Nanobody recognition of a strand in Immunity protein 35

A glutamate places a negative charge on an otherwise largely nonpolar strand of Immunity protein 35 from Burkholderiaceae. That strand and its neighbouring loops and helices form the site for the 126-residue nanobody examined here. All structures and binding effects described are computed, and none has been measured.

Target, possibly one domain of the protein: MKVRELLHALRDVDADSTVLFLAEHADADDADEVCEVYLAPRPWTYESGDYGARGYQSWYPYRPEQRGSAYASVRYETRRVVVLSTGPTNLRFVRPEDMLSDFGPEAR

Starting nanobody: QVQLVESGGGLVQAGGSLRLSCAVSGRTDSIASIGWFRQAPGKEREFVATINWRDGSTLYADSVKGRFTISRDTAKNMVFLQMNSLKIEDTALYYCAVLHILSDEAKRNPEYYAYWGQGTQVTVSS

Predicted starting complex, target first:
Amino acid sequence: MKVRELLHALRDVDADSTVLFLAEHADADDADEVCEVYLAPRPWTYESGDYGARGYQSWYPYRPEQRGSAYASVRYETRRVVVLSTGPTNLRFVRPEDMLSDFGPEAR
Amino acid sequence: QVQLVESGGGLVQAGGSLRLSCAVSGRTDSIASIGWFRQAPGKEREFVATINWRDGSTLYADSVKGRFTISRDTAKNMVFLQMNSLKIEDTALYYCAVLHILSDEAKRNPEYYAYWGQGTQVTVSS
Repeated sequence: MKVRELLHALRDVDADSTVLFLAEHADADDADEVCEVYLAPRPWTYESGDYGARGYQSWYPYRPEQRGSAYASVRYETRRVVVLSTGPTNLRFVRPEDMLSDFGPEAR
Repeated sequence: QVQLVESGGGLVQAGGSLRLSCAVSGRTDSIASIGWFRQAPGKEREFVATINWRDGSTLYADSVKGRFTISRDTAKNMVFLQMNSLKIEDTALYYCAVLHILSDEAKRNPEYYAYWGQGTQVTVSS
């Protein structure tokens, strides 16, 4: 989902509504409140491919890792992201210099 | 990708005023807030004030509320700290810093701030 699509979907909602996150396959009583919005200063890696017979997708703030033989048709893209979280995450400990080292001088 | 340069520090008598400036350069589209922090010798870095980069809302430490005013000029990518009624206890190295997180917890906590300036010294004499 792009930020533009989310803004369009939310255009007429009550601005005082609570924002909840419900994970895939979670029960209805497992929702958590979104309390942080991370405006990522660097691009993330978007990885997609096949693992065995199943398609997969992965997002991470670092350079692509080399994948083993169980992986097929692996594709990588760099994407700008906004991250919604339900609490403190380890992203708050990632420094800009550490992200730069993962993507070289331009870490984009 | 964001660079911060503080200026406007100096020596001032108690009860006096100073205006600090923070020049923000580089990529500003990921900035959530700009904050001012200070550190006296032998003490921990202390939150002073923060301004939401997008809506201009402000937050102050109790020790400076009513005396200090944070403001911004988005056209010039500048943030200012107007410091009035200065006390000896305000003597510190003042830093501006960038926050990429929209969170009430993060605004006051220096550990969440990603980019920091080199600081500008404020010395208040009796």

Numbering is sequential along each chain and follows no antibody scheme. The nanobody's third binding loop, CDR3, runs along the target's Glu36 to Leu39, with backbone hydrogen bonds from binder His100 to target Leu39 and from binder Leu102 to target Val37. The first loop, CDR1, lies near the target's Leu39 and Arg80. Every swap is in the nanobody, and each candidate is built from and compared with the working design, the best so far.

(1) Ser30Trp puts a large aromatic ring in CDR1, where the serine rests against the target's Leu39. The candidate scores below the working design, and no reliable bound arrangement emerges. The loop, with its present neighbours, may be unable to accommodate the ring.

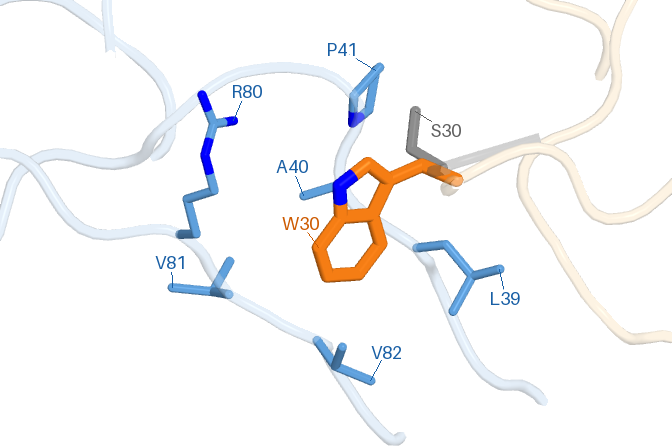
Ser30Trp is shown near the target's Leu39, Arg80 and Val82, with the old side chain gray, the new one orange and target residues blue. These views use one predicted model apiece and draw its polar contacts as dashes; the description keeps to bonds found in a majority of the models.

(2) Ser30Pro replaces the same serine beside the target's Leu39 with a rigid ring. The swap is predicted to be deleterious, and the binding geometry becomes uncertain. Proline restricts the backbone and removes an amide hydrogen, either of which could disturb CDR1.

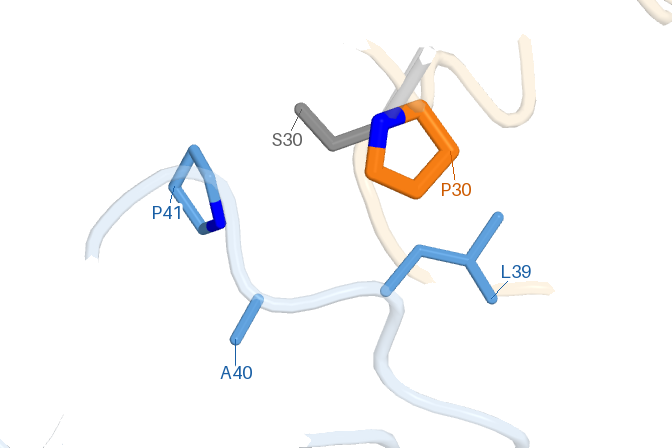
Ser30Pro is drawn with the target's Leu39, Ala40 and Pro41.

(3) Arg27Lys, Ser30Met, Arg54Tyr and Tyr115Trp come together. Binder Arg27 sits near the like charge of target Arg80, and binder Ser30 touches target Leu39. Binder Arg54, in CDR2, and Tyr115, in CDR3, only graze the target's Leu39 and Arg42, respectively. Predicted affinity is lower, with no dependable model of the complex. Lysine keeps the positive charge and the other swaps add bulk, but no single one can be blamed.

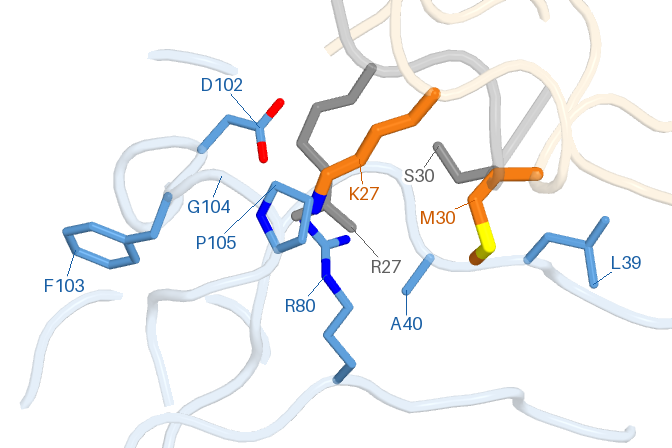
Ser30Met and Arg27Lys appear near the target's Leu39, Arg80 and Asp102.

(4) Ser30Ile offers a branched hydrocarbon where the serine meets the target's Leu39. The predicted effect is negative, and the nanobody's placement is unresolved. Isoleucine would seem a natural partner for leucine, but added nonpolar surface at this position is apparently not enough on its own.

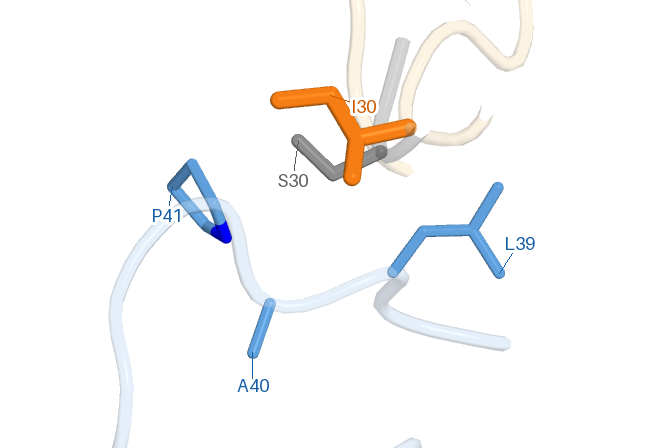
Ser30Ile is shown beside the target's Leu39, Ala40 and Pro41.

(5) Ile31Asp introduces a charge at a CDR1 residue that just brushes the target's Leu39. The candidate scores below the working design and has no trustworthy docked structure. So faint a contact hardly explains the result. The isoleucine may support its own loop, or the carboxylate may be poorly hydrated there.

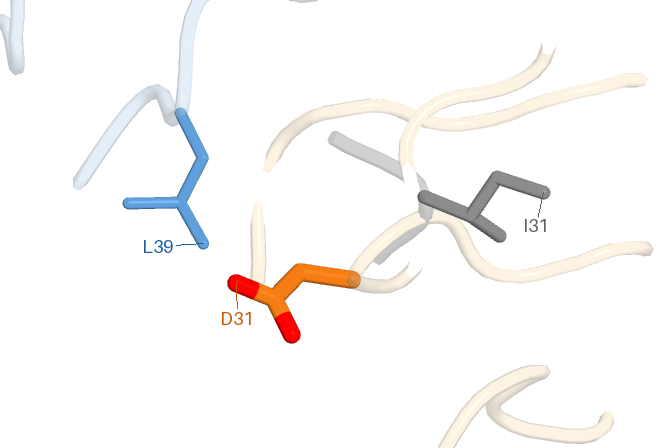
Ile31Asp is drawn with the target's Leu39.

(6) Ser103Arg lengthens a CDR3 residue that lies against the target's Glu36 and gives it a positive charge. The swap is predicted to be neutral and is not kept. Arginine forms a salt bridge with Glu36 and reaches the target's Pro88, while binder Glu105 no longer sits close to Glu36. The cost of desolvating and ordering a flexible side chain may cancel these gains.

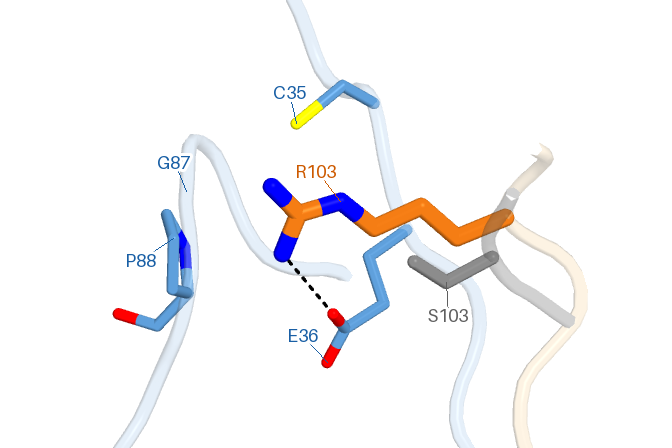
Ser103Arg appears with the target's Cys35, Glu36 and Pro88.

(7) Ser103Asp places a negative charge at that same contact with the target's Glu36. Predicted affinity is lower, and the model settles on no clear binding mode. Repulsion between carboxylates is a plausible cause, especially with binder Glu105 already nearby.

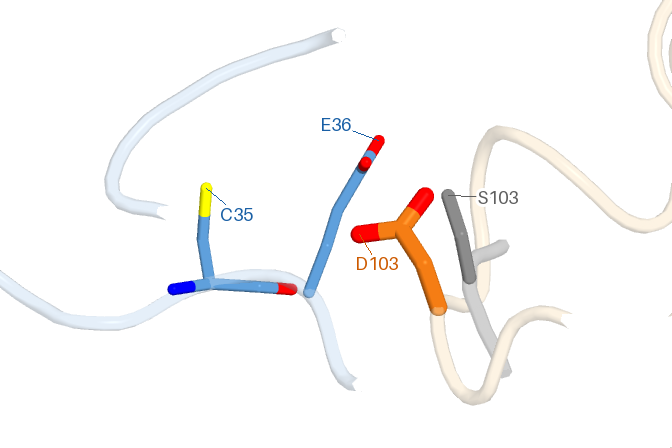
Ser103Asp is shown next to the target's Cys35 and Glu36.

(8) Ser103Pro constrains the backbone where the serine touches the target's Glu36. The predicted effect is negative, leaving the complex poorly defined. The preceding binder residue, Leu102, hydrogen-bonds to the target strand, and proline may distort that pairing.

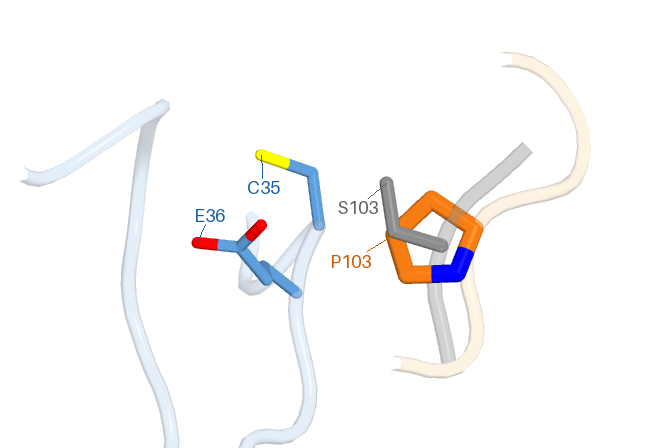
Ser103Pro is drawn beside the target's Cys35 and Glu36.

(9) Ala114Trp enlarges a CDR3 residue that has no consistent contact with the target. The candidate scores level with the working design, so alanine stays. The indole reaches the target's Tyr38, Pro41, Pro96 and Met99. A nonpolar patch is evidently within reach, though fitting so large a ring may cost as much as it returns.

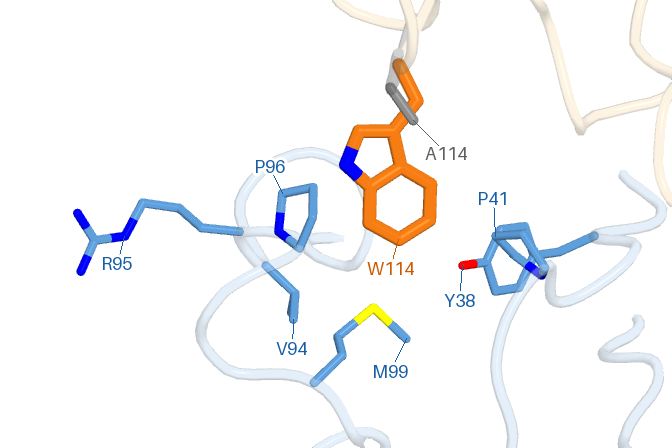
Ala114Trp appears among the target's Tyr38, Pro41, Pro96 and Met99.

(10) Glu105Tyr replaces a CDR3 carboxylate lying close to that of the target's Glu36. The swap is predicted to be beneficial and enters the working design. Tyrosine hydrogen-bonds to Glu36 and lies against the target's Cys35, Glu36 and Pro88. The gain probably combines relief of repulsion with a ring that covers nonpolar surface while still offering the glutamate a polar partner.

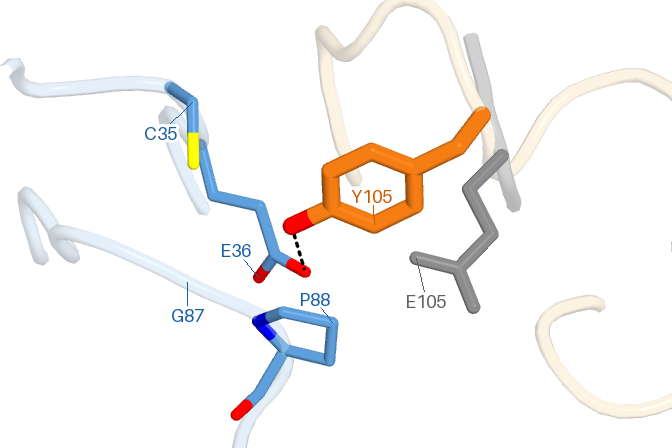
Glu105Tyr is shown with the target's Cys35, Glu36 and Pro88.

(11) Ile101Ser shrinks a CDR3 side chain that leans on the target's Glu36. Predicted affinity is much lower, and no convincing complex forms in the model. Sitting between the binder residues that pair with the target's backbone, this position probably needs nonpolar bulk to shelter their hydrogen bonds.

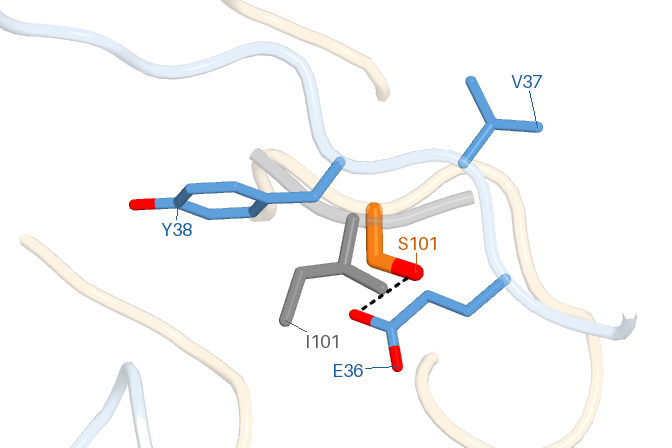
Ile101Ser is drawn against the target's Glu36, Val37 and Tyr38.

(12) His100Trp enlarges the ring that touches the target's Tyr38 and Pro41, on a residue whose backbone bonds to target Leu39. The candidate scores far below the working design, with its docking left in doubt. The fused rings may be too wide for this space, forcing the backbones apart.

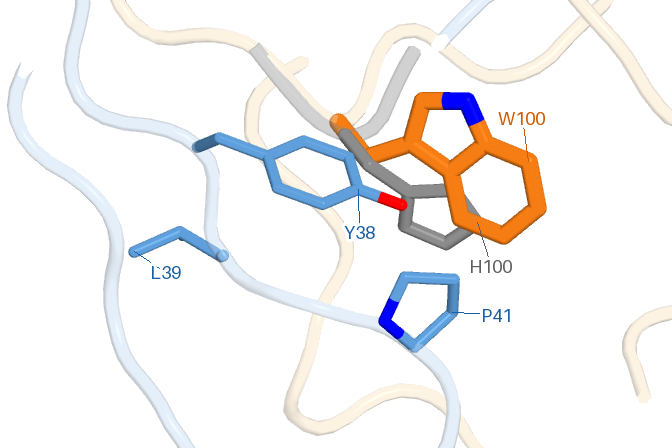
His100Trp appears with the target's Tyr38, Leu39 and Pro41.

(13) Tyr112Ser removes a CDR3 ring that rests against Arg92, on a target helix. The swap is predicted to be deleterious and yields no secure binding geometry. An aromatic face suits arginine's long chain and flat charged group, and serine is probably too short to substitute.

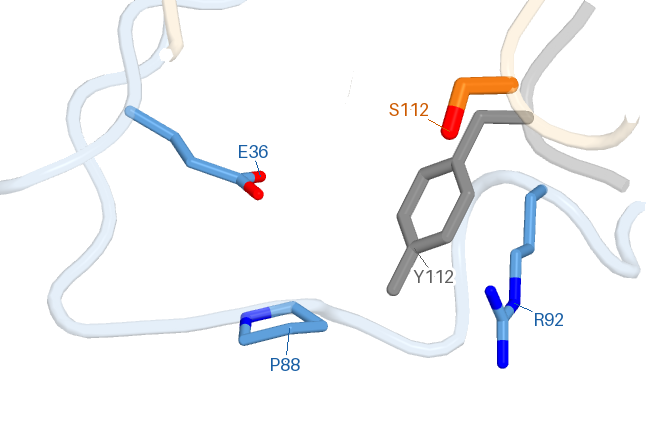
Tyr112Ser is shown near the target's Glu36, Pro88 and Arg92.

(14) Ala114Leu puts a medium-sized hydrocarbon where alanine makes no lasting target contact. The predicted effect is positive, and leucine is carried forward alongside Tyr105. It settles against the target's Pro41, Pro96 and Met99. Binder Ile101 also regains contact with target Tyr38, while binder Ser30 loses a contact with target Pro41. Leucine seems to fill this patch with less strain than tryptophan.

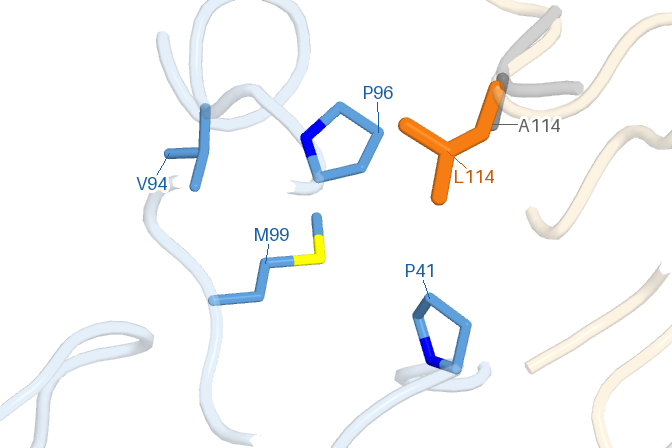
Ala114Leu is drawn among the target's Pro41, Pro96 and Met99.

(15) Asp29Ser, Ser30Tyr, Ile101Pro and Tyr115Arg are combined. In the working design, Asp29 forms a salt bridge with target Arg80, Ser30 touches target Leu39, and Ile101 meets target Glu36 and Tyr38. Binder Tyr115 hydrogen-bonds to target Arg42 and touches target Pro96. Predicted affinity is far lower, and the bound arrangement is unreliable. The lost salt bridge, a proline in the paired segment and a positive charge near Arg42 could each contribute, but their effects cannot be separated.

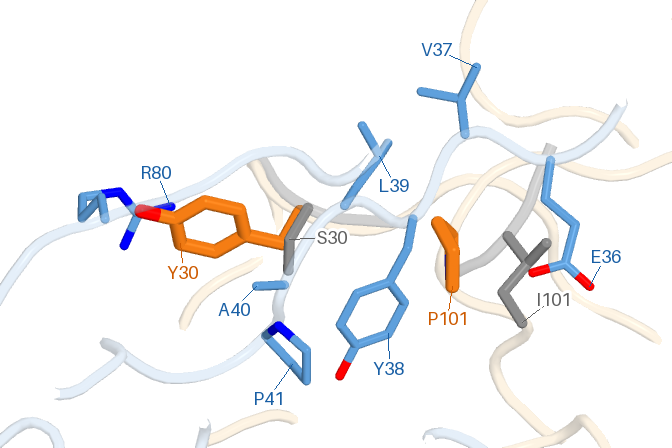
Ser30Tyr and Ile101Pro are laid onto the working design's pose, beside the target's Glu36 to Pro41 and Arg80.

(16) Leu102Ile moves a branch point in the residue that touches the target's Val37 and bonds to its backbone. Predicted affinity is about unchanged, and leucine stays. Isoleucine preserves the hydrogen bond but loses the side-chain contact, which suggests that the backbone matters more here than the exact hydrocarbon shape.

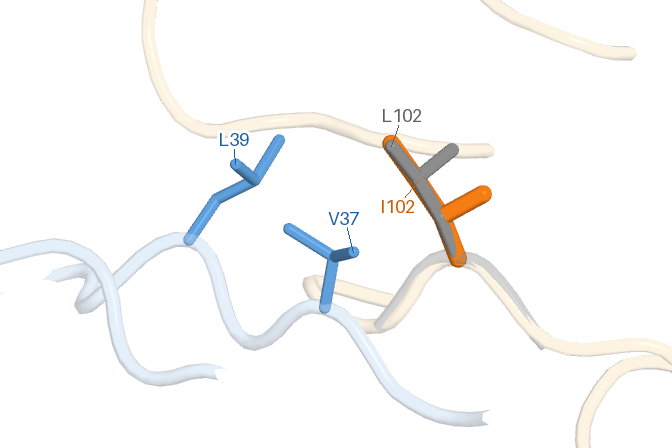
Leu102Ile appears with the target's Val37 and Leu39.

(17) Ser30Trp, His100Tyr, Ile101Phe and Leu102Ile are made together. The old residues touch, respectively, the target's Leu39; Tyr38 and Pro41; Glu36 and Tyr38; and Val37. The candidate scores far above the working design and replaces it, with all four swaps retained. Binder Trp30 spreads across the target's Leu39, Arg80, Val81 and Val82, and binder Tyr100 keeps the histidine's contacts. Binder Phe101 extends to the target's Leu91 and Arg92, while binder Ile102 touches target Val37 and Leu39. Both backbone bonds persist. Broader nonpolar coverage is a likely reason, but no swap can take the credit. Ser30Trp alone scored below the starting design and Leu102Ile alone was neutral, so context appears to matter.

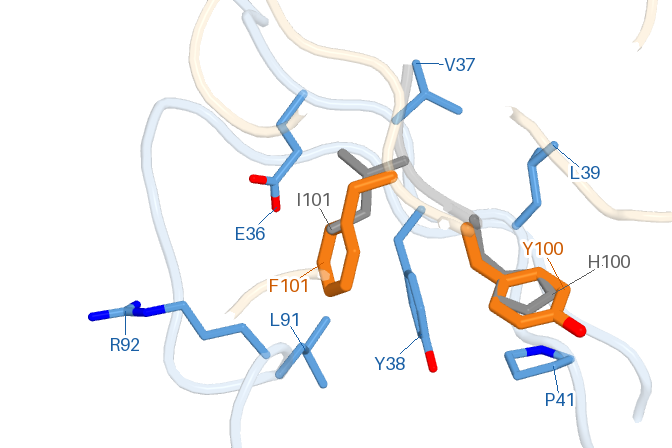
His100Tyr and Ile101Phe are shown with the target's Glu36, Tyr38, Pro41, Leu91 and Arg92.

(18) Tyr100Asn puts a small amide in place of the ring touching the target's Tyr38 and Pro41. The swap is predicted to be neutral and is not adopted. Asparagine touches target Tyr38 and Leu39, keeps the backbone pairing and adds a side-chain hydrogen bond to Leu39's backbone. Binder Trp30 shifts from the target's Arg80, Val81 and Val82 to Pro41, and binder Arg27 gains a salt bridge with target Asp102. These exchanges may balance, and a ring at position 100 appears dispensable.

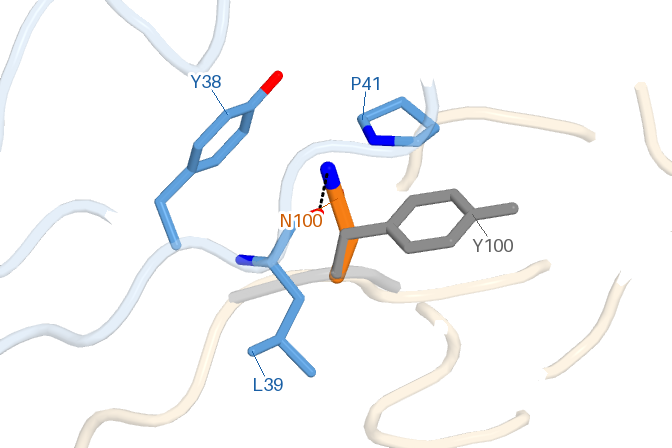
Tyr100Asn is drawn with the target's Tyr38, Leu39 and Pro41.

The best design overall is candidate 17, carrying Ser30Trp, His100Tyr, Ile101Phe, Leu102Ile, Glu105Tyr and Ala114Leu. Its predicted affinity is far higher than the starting nanobody's, and its interface is modelled with confidence.

Final nanobody: QVQLVESGGGLVQAGGSLRLSCAVSGRTDWIASIGWFRQAPGKEREFVATINWRDGSTLYADSVKGRFTISRDTAKNMVFLQMNSLKIEDTALYYCAVLYFISDYAKRNPEYYLYWGQGTQVTVSS

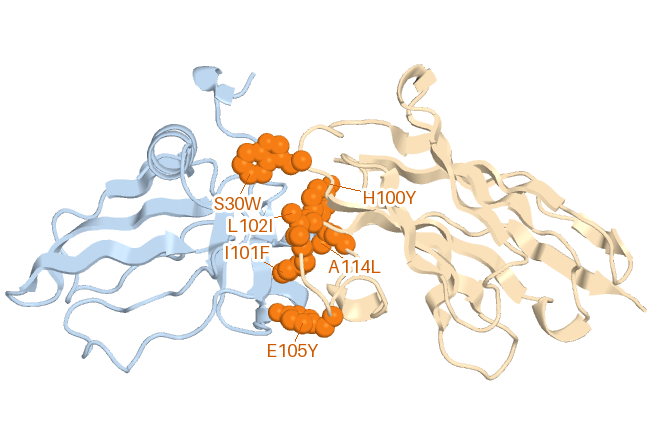
The whole final complex shows the target in pale blue and the binder in pale orange, with side chains that differ from the start as orange spheres.

The predictions favor a binder that pairs its backbone with the target's Val37 and Leu39 and surrounds that pairing with well-fitted side chains. Binder position 100 accepts histidine, tyrosine or asparagine, depending on the background. Position 101 calls for nonpolar bulk, with phenylalanine in the best design, and position 102 takes leucine or isoleucine. Tyrosine is favored at 105 beside the target's Glu36 and at 112 against its Arg92, and leucine at 114 against its Pro41, Pro96 and Met99. Tryptophan at binder position 30 appears useful only in suitable company. At the rim, the final model pairs binder Asp29 with target Arg80, binder Glu111 with target Arg92, and binder Tyr115 with target Arg42, though none of these is tested alone.

The predictions disfavor carboxylates facing the target's Glu36. In the binder they also weigh against aspartate at 31, proline at 30 or 103, tryptophan at 100, and serine at 101 or 112. An added salt bridge or a larger ring brings no automatic gain in predicted affinity, and the favored side chains are those that appear to fit without disturbing the paired backbones.